# Fitting an antibody to a DUF5615 family PIN-like protein

This site posed a problem of mixed chemistry: its helices and loops set lysines and arginines beside tyrosine rings, small residues and exposed backbone. A binder had to cover the nonpolar patches without stranding the polar groups between them.

The target was a DUF5615 family PIN-like protein from Microbulbifer, possibly a single domain of it. Every structure and binding effect described here was predicted by computation, not measured.

Target sequence: MLLLDENLSYKLAPRLNDIYPGIIAARTAGLLGKKDSDVWKYATENNLTIVTKDGEDMKDLQRRFGHPPKIIILTLGNCRISAIENQLRNRQAETATFLDNERRPYLAI

Starting antibody Fv: VH: EVQLVESGGGLVQPGGSLRLSCAASGLTLSRYVMSWVRQAPGKGLEWVSVFDVLGSGKNADSVKGRFTISRDNSKNTLYLQMNSLRAEDTAVYYCARLPDTPSYTVWGQGTTVTVSS VL: DIQMTQSPSSLSASVGDRVTITCRASQSVDDMLNWYQQKPGKAPKLLIYAASKLHSGVPSRFSGSGSGTDFTLTISSLQPEDFAIYYCQELGDDPLVTTFGPGTKVDIK

Co-folded model of the target and the binder:
Amino acid sequence: MLLLDENLSYKLAPRLNDIYPGIIAARTAGLLGKKDSDVWKYATENNLTIVTKDGEDMKDLQRRFGHPPKIIILTLGNCRISAIENQLRNRQAETATFLDNERRPYLAI
Amino acid sequence: EVQLVESGGGLVQPGGSLRLSCAASGLTLSRYVMSWVRQAPGKGLEWVSVFDVLGSGKNADSVKGRFTISRDNSKNTLYLQMNSLRAEDTAVYYCARLPDTPSYTVWGQGTTVTVSS
Amino acid sequence: DIQMTQSPSSLSASVGDRVTITCRASQSVDDMLNWYQQKPGKAPKLLIYAASKLHSGVPSRFSGSGSGTDFTLTISSLQPEDFAIYYCQELGDDPLVTTFGPGTKVDIK
């Protein structure tokens, strides 16, 4: 299941629930402003993969706290919510393969 | 099967206190945002309180300072401590996981609180 | 605080009628609006999420439309079991804190 990080619009979650069931946003889970260690523990315990535009920051956290959780890095620049939605839809097959992979720490799309 | 079962309702005088419980089965409460929603007799639904996944609570203005939401993870039970009860707090109280993710929506059957002198 | 209104507050209709219920938010909630059905003595049941998406197991005679501030629930052919009160719910401002509409009672004549 996917966890949208705080820099992604929480409105993406219901839009993508059809192809990523159980997708949640950090904002709707109440994770905004929380300690990184607590967020990392929550994601790990719930088998969530973090979706982010901040690949370098998330790789640094992954080095510090370990994986899982896995990370999906969106390589789009600043863009509309629809562009992010379309990228995750268009890359669904690659994302699904990555979610089933136990060894890969991150995927860039 | 996911179930939420509320209990602890009853008749109480104004100024009194009650603690409502919501026992969950098939769902680990500490993983999800949980809410209390109430419905006064013949009235609509009113959000009361929410508990986030890290254990921070928020309350509606109408109950702020009087109600406290909490959770006991070892018992998989959500609580609503209601103090300084007023007649307008009379309602059926529902425990719910509300649809931030529609696939996981679940409501309890409700427990009735009556505040009457 | 987002205020929600619903129109009408009540209506009577015959089996087979097309029924339209409206919900209005005091400020834009984008598509972050849900519809519930509640029968006497029972908890609310989710019908529609994200303004227009049908929840699993809900009959196709129910549909939702709208975005921003104005939303519509439609029952294309009213059935005897559709006898209930219908509520809208917004999640647009703070998705942890939500407001329900005042409800619309549907009676069958």

HC and LC mark the antibody's heavy and light chains, each numbered sequentially. Each variant was built on and compared with the working design, the best so far.

## 1. HC Y104N and LC D94S

HC Y104, in CDR-H3, rested against target G22, while LC D94, in CDR-L3, had no stable contact. The variant ranked worse and was dropped. Neither new residue engaged the target. Losing the ring over the glycine may have mattered, though the replacements were not separated.

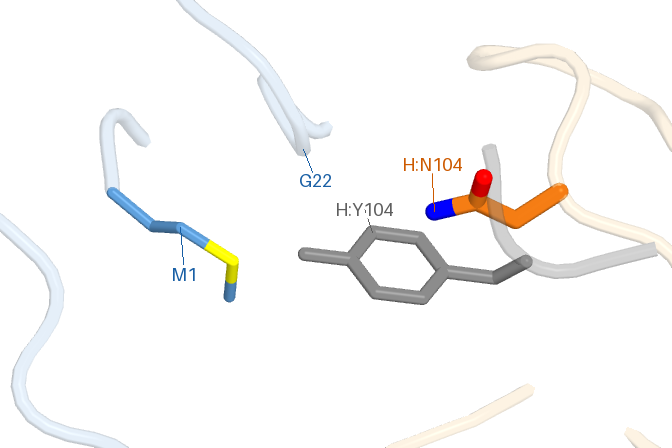
HC Y104N near target M1 and G22, with the old side chain gray, the new one orange and target residues blue. Throughout, dashed lines are the polar contacts of just the one model drawn; the text follows the consensus of the predictions, so the two can differ.

## 2. HC Y32N

HC Y32, in CDR-H1, had no lasting contact with the target. Asparagine ranked lower and was not kept. It made no contact either, although HC D100 gained packing and a hydrogen bond with target T28. The contacts did not explain the decline; perhaps the ring supported the antibody's own loops.

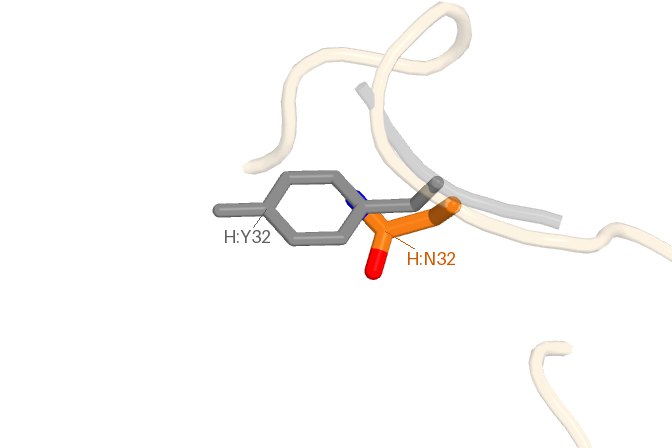
HC Y32N, with no target residue close enough to draw.

## 3. HC S56K and HC T101D

HC S56, in CDR-H2, grazed target K34. HC T101, in CDR-H3, lay against target G22 and hydrogen-bonded to the I23 backbone. This pair ranked far worse and was discarded, with no reliable binding pose predicted. Lysine might have repelled K34, or aspartate might have been costly to bury.

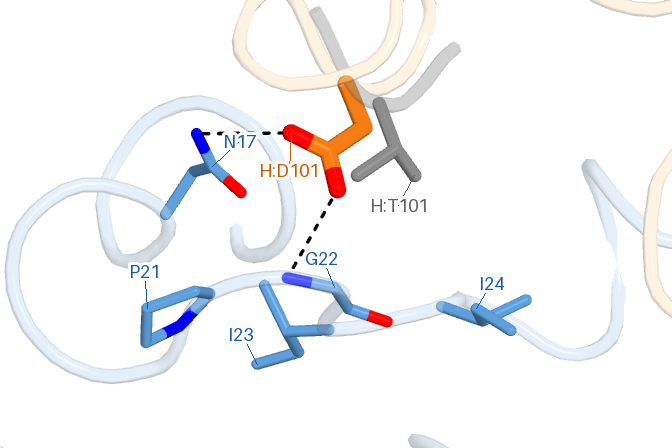
HC T101D with target N17, P21, G22, I23 and I24.

## 4. LC L91I and LC L96K

In CDR-L3, LC L91 brushed target Y10, and LC L96 brushed target R27, T28 and G30. The ranking was essentially unchanged, so the working design stood. LC I91 made no stable contact, while LC K96 packed against target T28, as did HC D100. HC P102 reached target N17, but LC K53 sat near the like-charged target R89. Gains and costs may have cancelled.

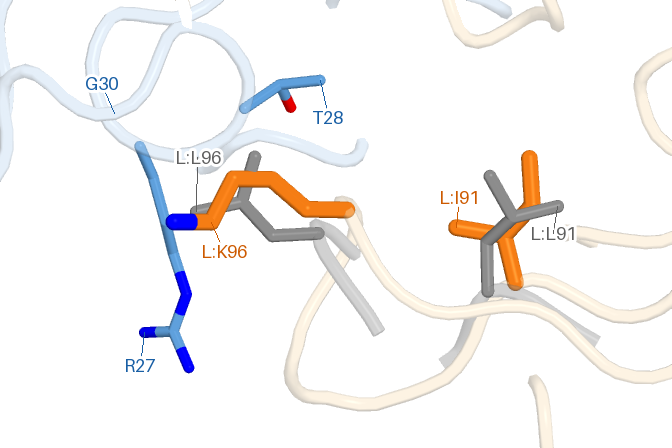
LC L96K and LC L91I with target R27, T28 and G30.

## 5. HC T105F and LC V29I

Neither HC T105, in CDR-H3, nor LC V29, in CDR-L1, held a contact with the target. The variant ranked better and became the working design. The new side chains also stayed off the target, but HC D100 now packed against target T28, and HC T101 and P102 against N17, while HC Y104 left G22. One or both replacements probably acted indirectly by repositioning CDR-H3.

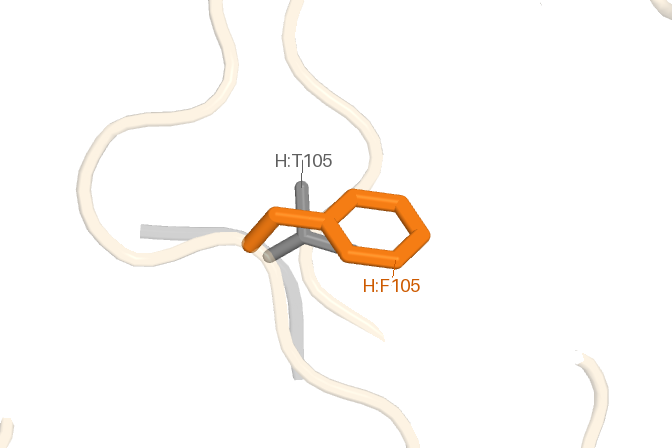
HC T105F, with no target residue within drawing range.

## 6. LC D93H

LC D93, in CDR-L3, formed a backbone hydrogen bond with target R27. Histidine ranked about level and was not adopted. That bond disappeared, along with the packing of LC P95 on target Y10, suggesting that neither was essential.

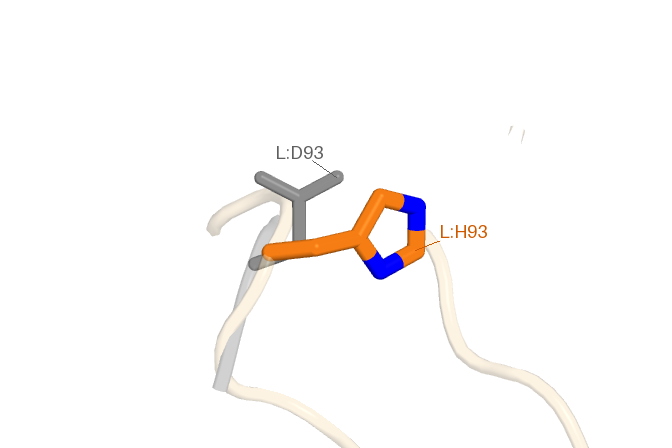
LC D93H, with no target residue near enough to show.

## 7. HC R31Y and LC G92A

HC R31, in CDR-H1, lay against target M1 and N46 and made a backbone hydrogen bond to Y42. LC G92, in CDR-L3, made one to target Y10. Together the replacements ranked far lower and were set aside.

Both backbone bonds survived. HC Y31 kept target N46 and bonded to the E45 backbone, while HC Y104 took over the M1 contact. These contacts did not account for the fall. Lost positive charge or strain from replacing glycine were both possible.

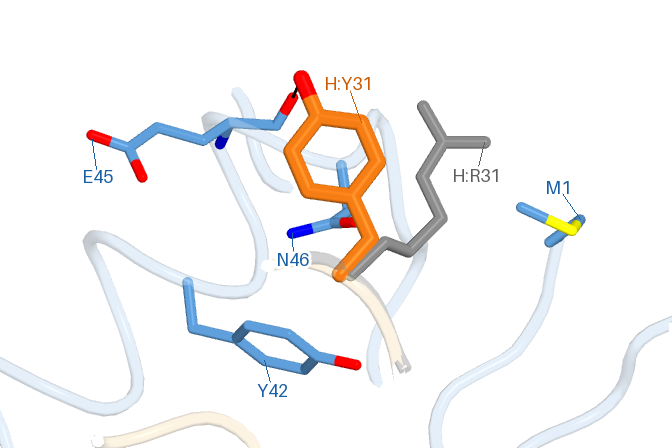
HC R31Y with target M1, Y42, E45 and N46.

## 8. HC R31E

Here HC R31 alone was replaced, at its contacts with target M1, Y42 and N46. Glutamate ranked far worse and was rejected. The model found no dependable pose. Although arginine had formed no salt bridge with the target, the charge reversal may have been unfavorable near target E45.

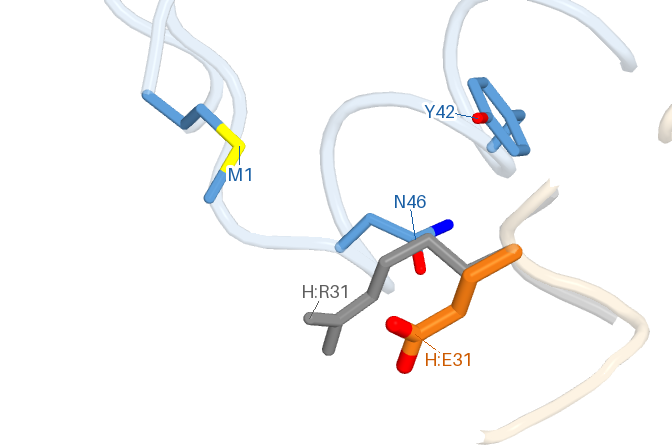
HC R31E with target M1, Y42 and N46.

## 9. HC D100V

HC D100, in CDR-H3, packed against target T28. Valine ranked higher and was carried forward. It touched both target T28 and Y10, and LC L91 gained a backbone hydrogen bond to Y10. A compact hydrocarbon probably suited the ring and the threonine methyl better than a carboxylate, which is costly to strip of water.

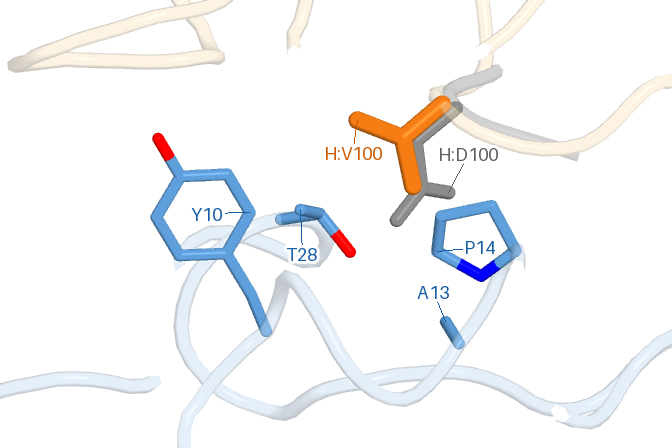
HC D100V with target Y10, A13, P14 and T28.

## 10. HC T101F and LC P95Q

HC T101 now sat against target A13, P14 and N17, while LC P95, in CDR-L3, rested on target Y10, R27 and T28. The combination ranked much lower and went no further. No credible pose emerged. Phenylalanine may have crowded the helix, or removing proline may have loosened CDR-L3.

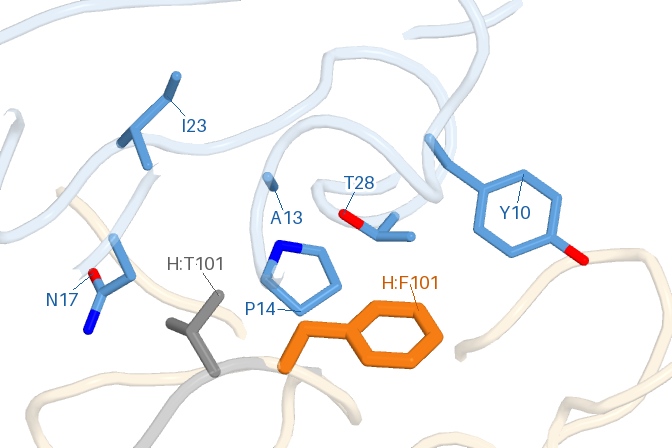
HC T101F with target Y10, A13, P14, N17, I23 and T28.

## 11. HC D52V

HC D52, in CDR-H2, touched target G30 and formed a salt bridge with K34. With valine the design ranked worse, so aspartate stayed. The G30 contact remained, but the bridge was gone. New hydrogen bonds from HC S56 to target K34 and HC R31 to N46, plus a salt bridge from LC D31 to target R15, apparently could not compensate.

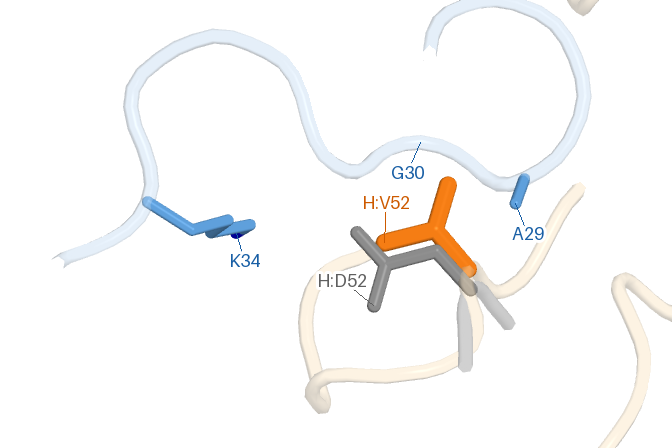
HC D52V with target A29, G30 and K34.

## 12. HC T101I

HC T101, against target A13, P14 and N17, was this time replaced alone. Isoleucine ranked lower and was not retained. It kept target A13 and N17 and reached G22 and I23 but left P14, and HC S103 lost its hydrogen bond to the G22 backbone. The position seemed to prefer a small, neutral, polar residue, consistent with the earlier aspartate and phenylalanine variants.

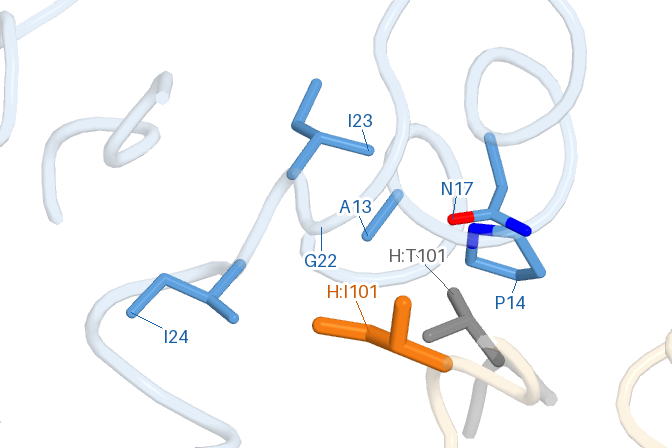
HC T101I with target A13, P14, N17, G22, I23 and I24.

## 13. LC Y49V

LC Y49, a framework residue, lay against target P14. The valine variant ranked far worse and was abandoned. Valine fell short of the target, HC T101 and LC A50 also lost P14, and HC S103 lost its G22 bond, though HC Y104 returned to G22. Aromatic rings pack well on proline, and this one probably steadied the surrounding contacts.

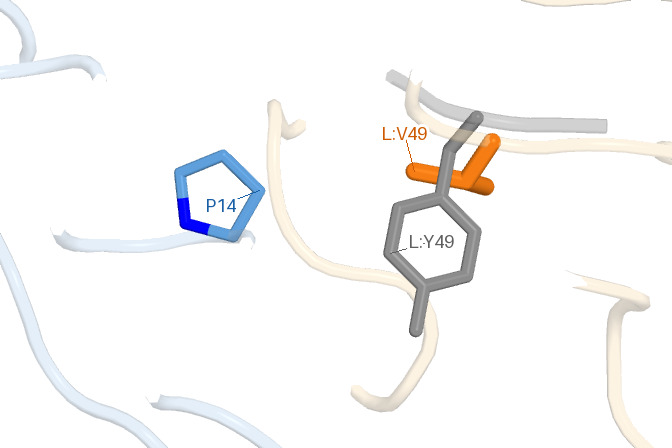
LC Y49V with target P14.

## 14. HC R31K and HC P99D

HC R31 touched target N46 and kept its backbone bond to Y42, while HC P99, in CDR-H3, had no persistent contact. This variant ranked better and took over as the working design. HC K31 preserved the charge and both interactions, and HC D99 only skimmed target T28. The contacts left the gain unexplained, and neither replacement could be credited alone.

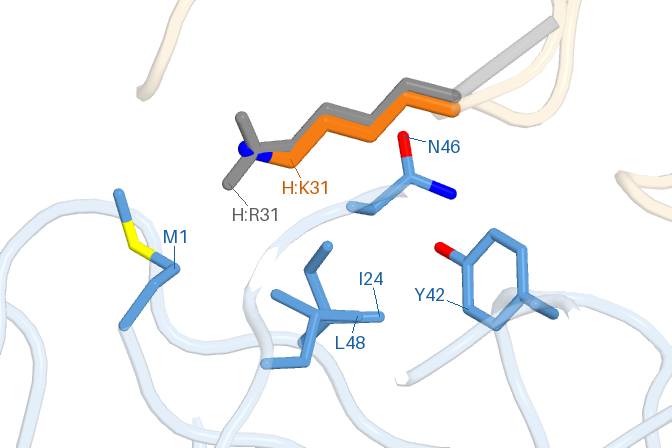
HC R31K with target M1, I24, Y42, N46 and L48.

## 15. HC Y32N and LC L91I

HC Y32 now grazed target I24, and LC L91 had its backbone bond to target Y10. The pair ranked far lower and was left out. HC N32 made no stable contact, and LC I91 merely brushed Y10. HC Y104 gained packing and a hydrogen bond at target G22, but HC T101, LC Y49 and LC A50 all lost P14. As in variant 13, uncovering that proline may have been costly.

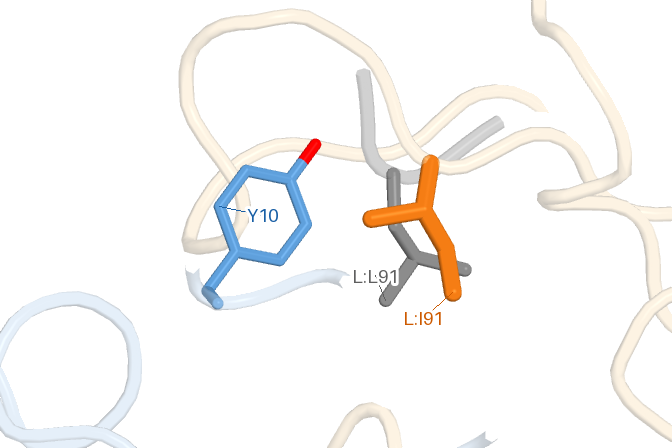
LC L91I with target Y10.

## What the target wanted

The best design was variant 14, carrying HC R31K, P99D, D100V and T105F with LC V29I. It ranked far better than the start, and its interface was predicted with confidence.

Final sequence: VH: EVQLVESGGGLVQPGGSLRLSCAASGLTLSKYVMSWVRQAPGKGLEWVSVFDVLGSGKNADSVKGRFTISRDNSKNTLYLQMNSLRAEDTAVYYCARLDVTPSYFVWGQGTTVTVSS VL: DIQMTQSPSSLSASVGDRVTITCRASQSIDDMLNWYQQKPGKAPKLLIYAASKLHSGVPSRFSGSGSGTDFTLTISSLQPEDFAIYYCQELGDDPLVTTFGPGTKVDIK

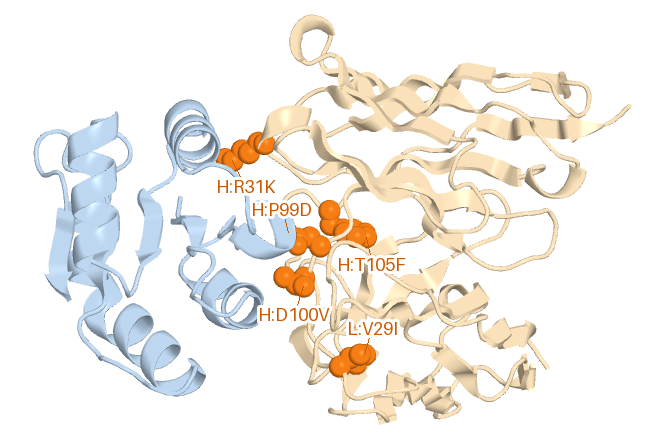
The final complex, with the target pale blue, the binder pale orange and side chains that differ from the start as orange spheres.

The predictions favored nonpolar cover over target Y10, P14 and T28, supplied by a compact hydrophobe at HC 100, the ring of LC Y49, and LC M32 and P95. Beside it, small polar HC T101 and S103 met target N17. HC V53 and L54, never varied, covered target L31, with V53 also bonding to the A29 backbone.

Charge was favored in particular places: an acid at HC 52 facing target K34 and, apparently, a basic residue at HC 31 beside target Y42 and N46. LC D30 also paired with target K11, though it went untested.

The predictions argued against an acid at HC 31 or 100, extra bulk at HC 101, and removing the rings at HC 32 or LC 49. They also favored keeping target P14 covered, since CDR-H3 contacts gained at G22 never rescued a variant that lost packing on that proline.